Scientist: The binder covers a largely hydrophobic helical surface and an adjoining loop on VirB7, a putative lipoprotein of a type IV secretion system.

The target sequence is: MKKIVFFTLILAGLASCQNATDVPQLELTLSKEIKKNTELSTFIMQAKDNANELARGCVEMHEKAQQYLTVNFDSLDTAQQEQLVKLDYEYVEMWYKFNVKFTEQTVQLMEYLKDESIPKEELIEMGKSIAQVNTFVQELKDTYGQDLKLDPYPAPVQ

The starting minibinder, 78 residues long, is: NDDDEDELEDLKKTVKWVKEQRKEDKGFFSKLIFYAILKKVYKEIDNLKDLKKESKKEAKELKKEIEEDMAELLKEMQ

A model of the two together, with the target as the first chain:
């Protein structure tokens, strides 16, 4: 019986979309309207940098987990089980830290938007830039998930 | 430019752009920005004084569309 086929098929999909040296990277070109406004430029570039840091972490953590994802958790020895649990904890923590940064940026945006003098054209260009960040992060969620899914297999075989 | 008819057309394009972006971008940041844009467009419509009769009807319809879109955004942001 092939106890690990489920995990292998999922990771094979990820591997076929990403090679070991090709980390997804968001490239943003800021509009002139955004570049003139240091606060907007900093906000957007910080969002970009946080998303790119997340992408590197997603690839790195899946590469570290690769060897464990081809076998049933219960057939790993104790040291391997401990390492896989630690990797999953670190992966979940990575997403948690990203979400905390997202919350902080949301508060900053809400404060910025209280300024009713901001031209409509700046809001439009901000929206275009943020849409690229959102699309990129959603693609990371769809590709890598927000945990390593350590229990992809039916009940352990003892 | 004091051509209120041209400004109404620009405001209509902006509302259309927001509606199209909302189909593709569901991010919370983007919803905040869309709401702010629609709120500005709503206020700018009230500043149009020299509209033709047909355009006054269009402006009224656009305000109602904005109200509906803003209500949907608020519901989504809960």
């Amino acid at each position: 019986m092939k106890k690990i086929v489920f995990f292998t098929l999922i990771l094979a999909g990820l591997a076929s979309c990403q090679n070991a040296t090709d980390v997804p990277q968001l490239e943003l070109t800021l509009s002139k309207e955004i570049k003139k406004n240091t606060e907007l430029s900093t906000f957007i570039m910080q969002a970009k940098d946080n998303a790119n840091e997340l992408a590197r972490g997603c690839v790195e953590m899946h590469e570290k987990a690769q060897q464990y994802l081809t076998v049933n958790f219960d057939s790993l020895d104790t040291a391997q089980q401990e390492q896989l649990v630690k990797l999953d904890y670190e992966y979940v923590e990575m997403w948690y830290k990203f979400n905390v940064k997202f919350t902080e940026q949301t508060v900053q945006l809400m404060e910025y938007l209280k300024d009713e003098s901001i031209p409509k054209e700046e809001l439009i260009e901000m929206g275009k830039s943020i849409a690229q960040v959102n699309t990129f992060v959603q693609e990371l969620k769809d590709t890598y998930g927000q945990d390593l899914k350590l229990d992809p297999y039916p009940a352990p075989v003892q | 430019n004091d051509d209120d008819e041209d400004e109404l057309e620009d405001l209509k394009k902006t509302v259309k752009w927001v509606k199209e972006q909302r189909k593709e971008d569901k991010g919370f940041f983007s919803k905040l920005i869309f709401y702010a844009i629609l709120k500005k467009v709503y206020k700018e419509i009230d500043n149009l004084k020299d509209l033709k009769k047909e355009s006054k009807k269009e402006a009224k319809e656009l305000k109602k569309e904005i109200e509906e879109d803003m209500a949907e955004l608020l519901k989504e942001m809960q």

Colleague: All structures and outcomes here are computed, and none has experimental confirmation. Each step compares a substitution with the parent sequence, the best design so far, and only improvements carry forward.

Scientist: In the binder's second helix, Lys40 hydrogen-bonds to the backbone of target Glu116 and Ile118 and lies against Ile118, Pro119, Lys120 and Leu123. Is K40V predicted to bind worse?

Colleague: Yes, worse. Val40 touches only target Lys120, and nearby salt bridges rearrange. Valine probably falls short because its side chain cannot hydrogen-bond to the loop.

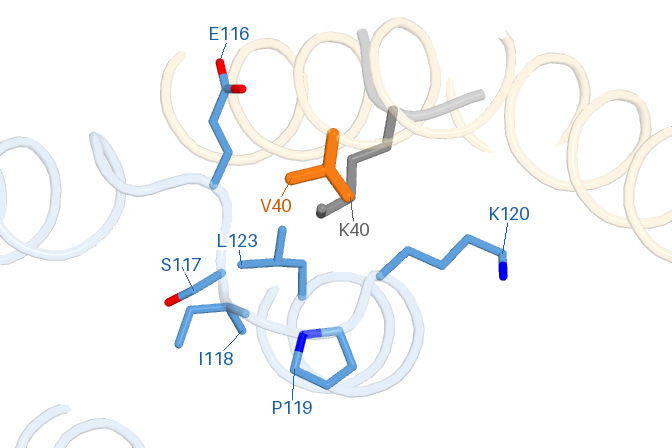
K40V beside target Glu116, Ile118 and Lys120, with the old side chain gray, the new one orange and target residues blue. Each close-up shows one of several predicted models, with close polar atoms joined by dashes; the discussion ignores those that don't recur across predictions.

Scientist: Asp10, in the binder's first helix, forms a salt bridge with target Lys120. Evaluate D10E: a better, worse or equivalent predicted binder?

Colleague: Equivalent. Glu10 makes no lasting target contact, which suggests this bridge is dispensable.

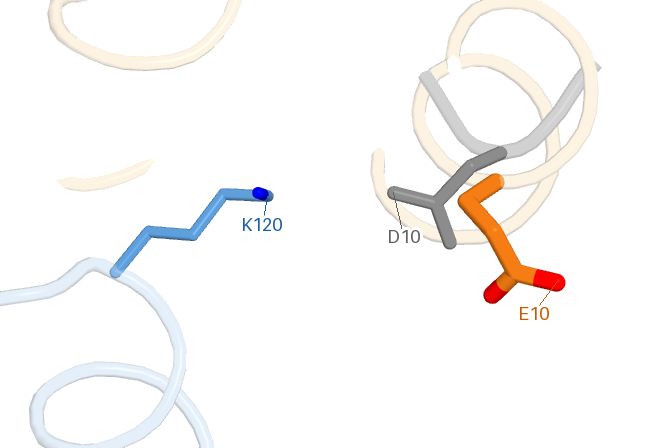
D10E with target Lys120.

Scientist: Binder Ser30, in the second helix, hydrogen-bonds to target Asn134. Does S30W hold on more tightly in the prediction?

Colleague: Seemingly not; its modelled grip loosens greatly. Trp30 rests on target Ala131, but the hydrogen bond disappears, as do binder Asp25's contacts with Ala131 and Asn134. The bulky ring probably displaces that neighbor.

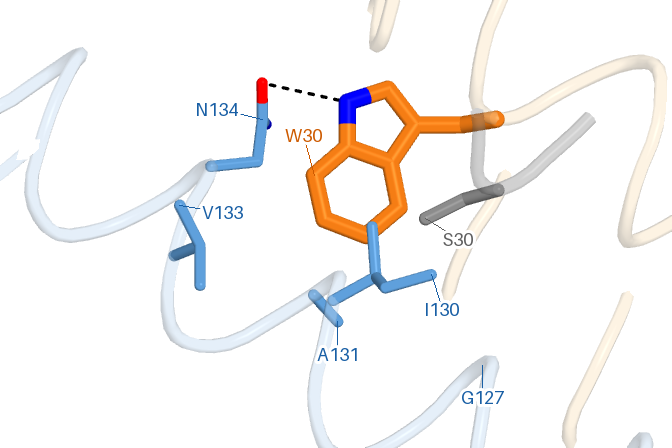
S30W near target Ile130, Ala131 and Asn134.

Scientist: K40T replaces the binder lysine that reaches the target loop's backbone. True or false: predicted binding falls below that of the parent sequence.

Colleague: True, and by a wide margin. No reliable binding arrangement emerges. Threonine can hydrogen-bond, but is presumably too short to stand in for lysine.

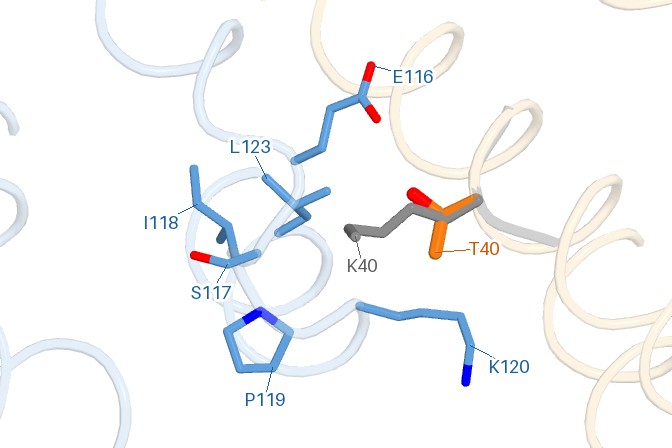
K40T laid onto the parent's pose, near target Glu116, Ile118 and Lys120.

Scientist: Binder Glu44, in the second helix, forms a salt bridge with target Lys120. Would E44D be expected to mature affinity?

Colleague: No, it erodes predicted affinity. Asp44 keeps the charge but only grazes Lys120, probably because it is one carbon shorter.

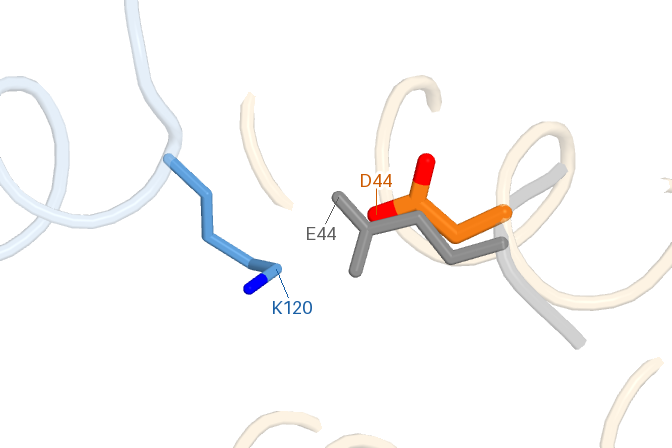
E44D with target Lys120.

Scientist: Asp25, in a binder loop, touches target Ala131 and hydrogen-bonds to Asn134. Could D25S boost binding?

Colleague: No, it is predicted to reduce binding. Ser25 still meets Ala131, so losing the bond to Asn134 is the likely cost.

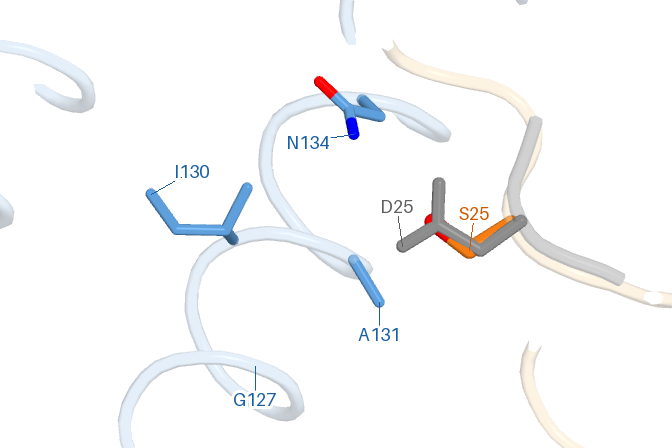
D25S near target Ala131 and Asn134.

Scientist: Binder Lys40 both lies along the target loop and hydrogen-bonds to it. Is K40M expected to bind worse?

Colleague: Yes, far worse, and the binder's placement becomes uncertain. Methionine is long but has no amino group on its side chain, suggesting that lysine's charged tip matters as well as its reach. The contacts leave valine's milder penalty unexplained.

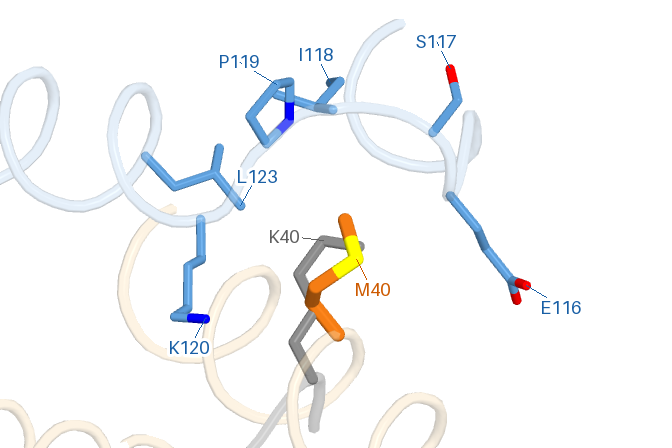
K40M near target Glu116, Ile118 and Lys120.

Scientist: Binder Leu11, in the first helix, only brushes target Lys120. How does L11V rate: better, worse or equivalent?

Colleague: A better predicted binder, so L11V joins the parent sequence. Val11 has no persistent contact with the target, and the contacts do not explain the gain.

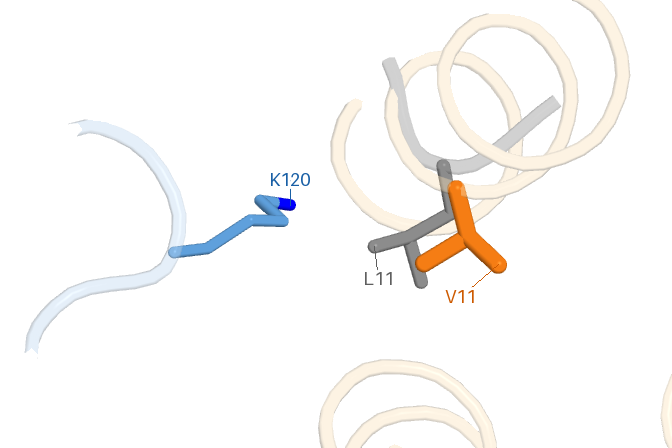
L11V with target Lys120.

Scientist: E44Q replaces the binder glutamate paired with target Lys120. Does this variant hold on more tightly?

Colleague: Seemingly not; its predicted grip loosens. Gln44 hydrogen-bonds to Lys120, but a neutral amide apparently cannot match the attraction of opposite charges.

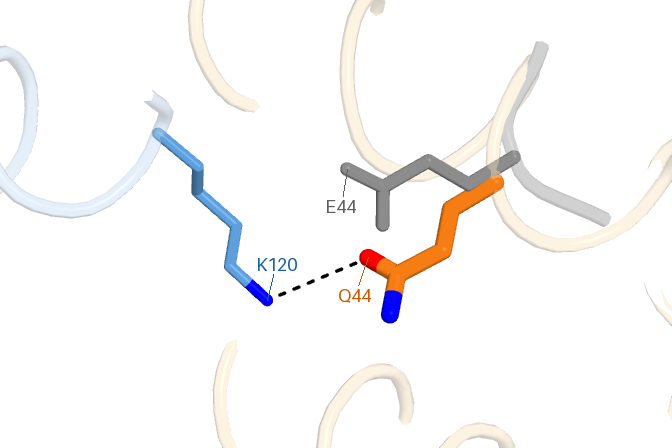
E44Q with target Lys120.

Scientist: Binder Phe28, early in the second helix, sits against target Phe102 and Thr106. True or false: with F28M, modelled binding declines.

Colleague: True, it is predicted to bind less well. Met28 keeps Phe102 but loses Thr106. A flexible chain may cover this patch less well than a flat ring.

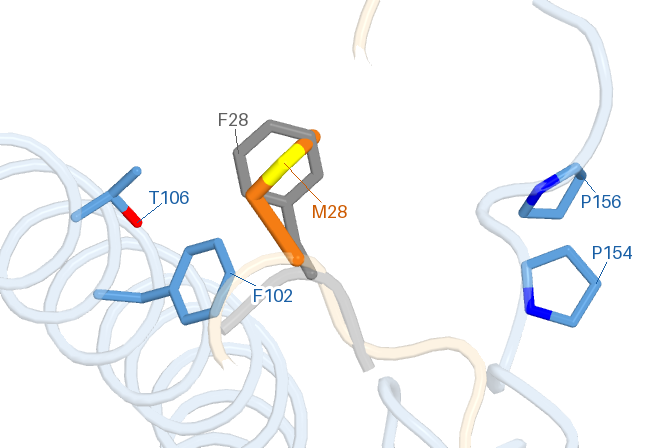
F28M near target Phe102, Thr106 and Pro156.

Scientist: Back at binder Glu44 and its salt bridge to target Lys120, would E44Y count as affinity-maturing?

Colleague: No, predicted affinity erodes sharply, with no dependable arrangement of the complex. Tyrosine removes the charge and adds bulk, both plausible liabilities here.

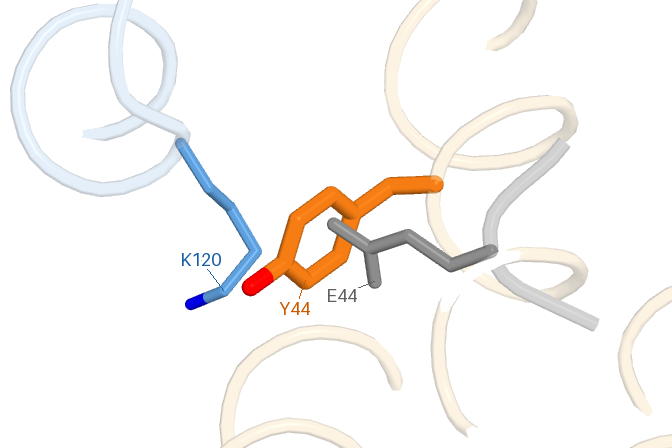
E44Y with target Lys120.

Scientist: Ile33, in the binder's second helix, nestles among target Leu109, Met126, Gly127 and Ile130. Could I33G strengthen binding?

Colleague: No, computed binding drops steeply, and the binder cannot be placed with confidence. Glycine probably leaves a hole in the hydrophobic center and may destabilize the helix.

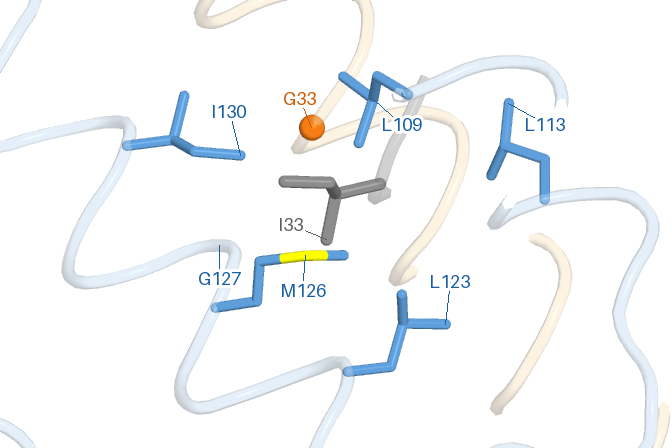
I33G among target Leu109, Met126, Gly127 and Ile130.

Scientist: Binder Asp25 contacts target Ala131 and Asn134 from its loop. Is D25P predicted to bind worse?

Colleague: Yes, much worse. Pro25 keeps neither contact, and binder Trp17 shifts from target Ile124 to Gly127. Like serine, proline loses the Asn134 bond, and its rigid backbone may also distort the loop.

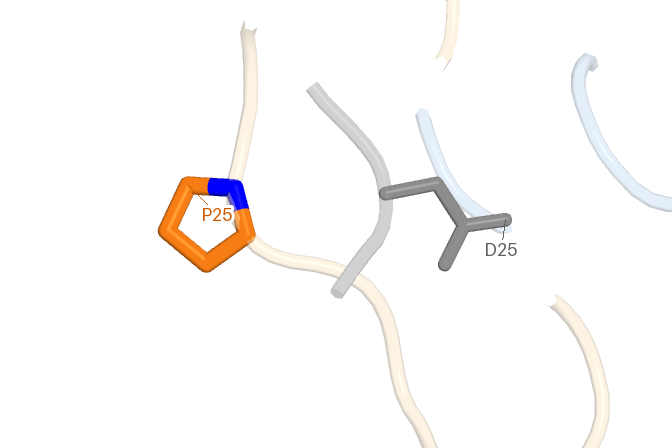
D25P, with the parent binder laid onto the new pose.

Scientist: F28Y adds a hydroxyl to the binder ring that meets target Phe102 and Thr106. Is the predicted binder better, worse or equivalent?

Colleague: Equivalent, so Phe28 stays. Tyr28 touches target Thr106 and Pro156, suggesting that an aromatic ring serves even when its partners shift.

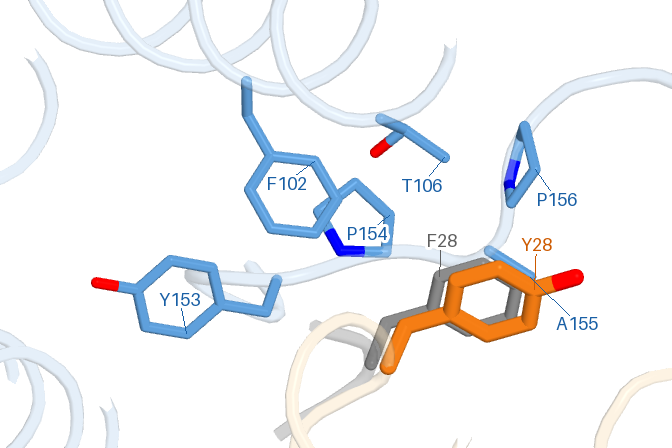
F28Y near target Phe102, Thr106 and Pro156.

Scientist: Gly27, in the binder loop, has only glancing contact with target Asn134. Does G27H tighten the hold?

Colleague: Seemingly not; the modelled grip is far looser. His27 does lie against Asn134, but the loop may need glycine's small size or backbone freedom.

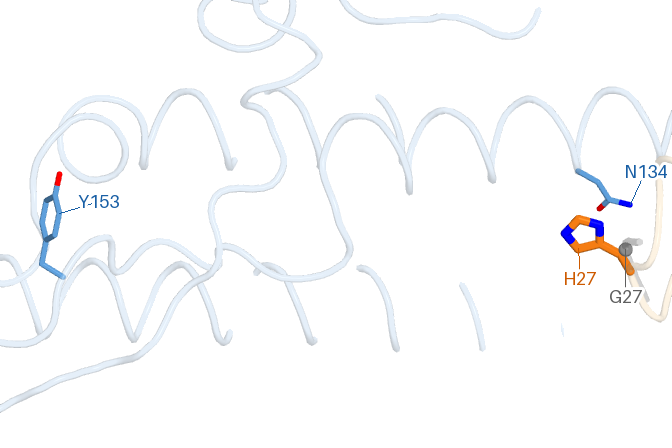
G27H near target Asn134 and Tyr153.

Scientist: F28G removes the binder ring from target Phe102 and Thr106. True or false: it is expected to bind less well than the parent sequence.

Colleague: True, predicted binding weakens. Gly28 has no stable target contact, although binder Trp17 and Glu44 gain some packing. Together with methionine and tyrosine, this points to a preference for an aromatic ring.

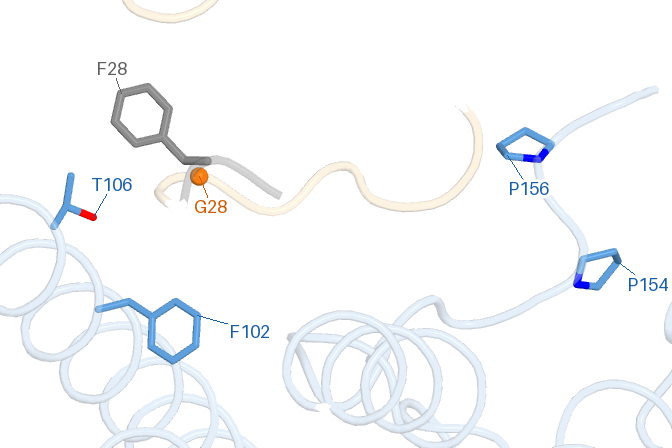
F28G near target Phe102 and Thr106.

Scientist: Binder Phe29, in the second helix, contacts target Phe43, Phe102, Gln105, Thr106, Leu109 and Ile130. Would F29Q mature affinity?

Colleague: Yes, predicted affinity improves, and F29Q enters the parent sequence. Gln29 still lies against Phe102, Thr106 and Leu109, and adds hydrogen bonds to Thr106 and the Phe102 backbone. Satisfying those polar groups may outweigh the lost hydrophobic contact.

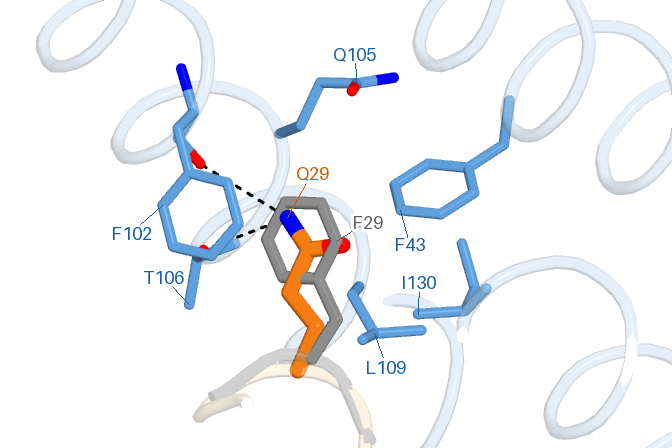
F29Q among target Phe43, Phe102, Thr106 and Leu109.

Scientist: Binder Glu7, in the first helix, scarcely reaches target Lys120. Could E7Q boost binding?

Colleague: No, predicted binding stays about level, so Glu7 remains. Gln7 also just skims Lys120, suggesting that charge matters little at this edge.

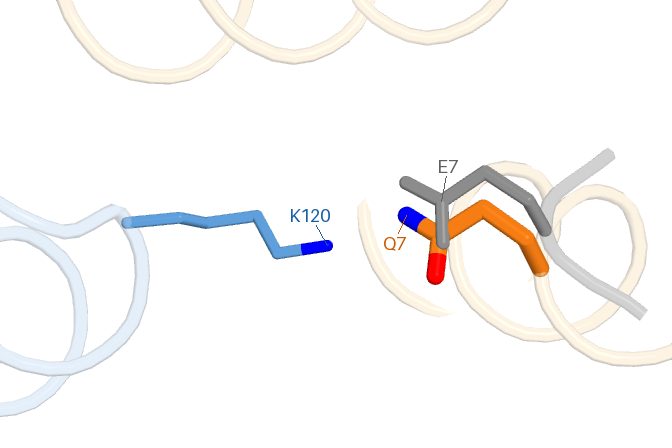
E7Q with target Lys120.

Scientist: Which design comes out best overall?

Colleague: L11V+F29Q, which is predicted to bind far better than the starting design and has a confidently modelled interface.

Its sequence is: NDDDEDELEDVKKTVKWVKEQRKEDKGFQSKLIFYAILKKVYKEIDNLKDLKKESKKEAKELKKEIEEDMAELLKEMQ

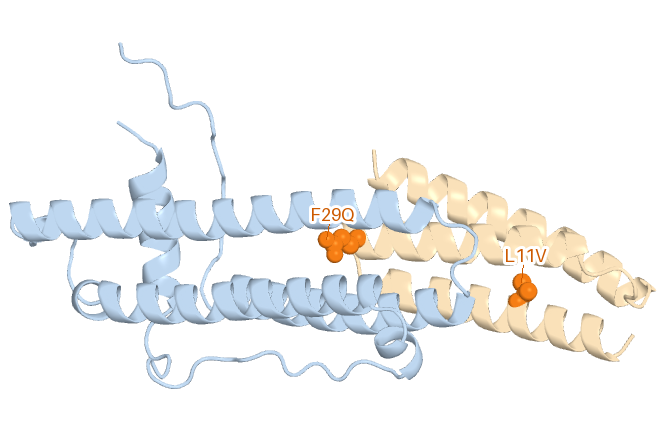
The final complex, with the target pale blue, the binder pale orange and the L11V+F29Q side chains as orange spheres.

Scientist: What does this target want from a binder?

Colleague: The predictions favor a helix with a hydrophobic center and well-placed polar groups on either side. Binder Ile33 fills that center, flanked by Leu32, Ala36 and Ile37 and by Trp17 from the first helix, though those neighbors are untested. Position 28 does best with an aromatic ring, and position 29 with a glutamine that both packs and hydrogen-bonds. Valine is preferred to leucine at 11, for reasons that remain unclear.

Near the target loop, the predictions favor length and charge together: binder Lys40 to reach the backbone, and Glu44 to pair with target Lys120. At the other end, they favor binder Asp25 and Ser30 for bonding to target Asn134, with Gly27 between them. Binder positions 7 and 10 tolerate the conservative substitutions tried. The changes to avoid, by these predictions, are shortening or neutralizing residue 40 or 44, stripping the side chain from 28 or 33, putting serine or proline at 25, and adding bulk at 27 or 30.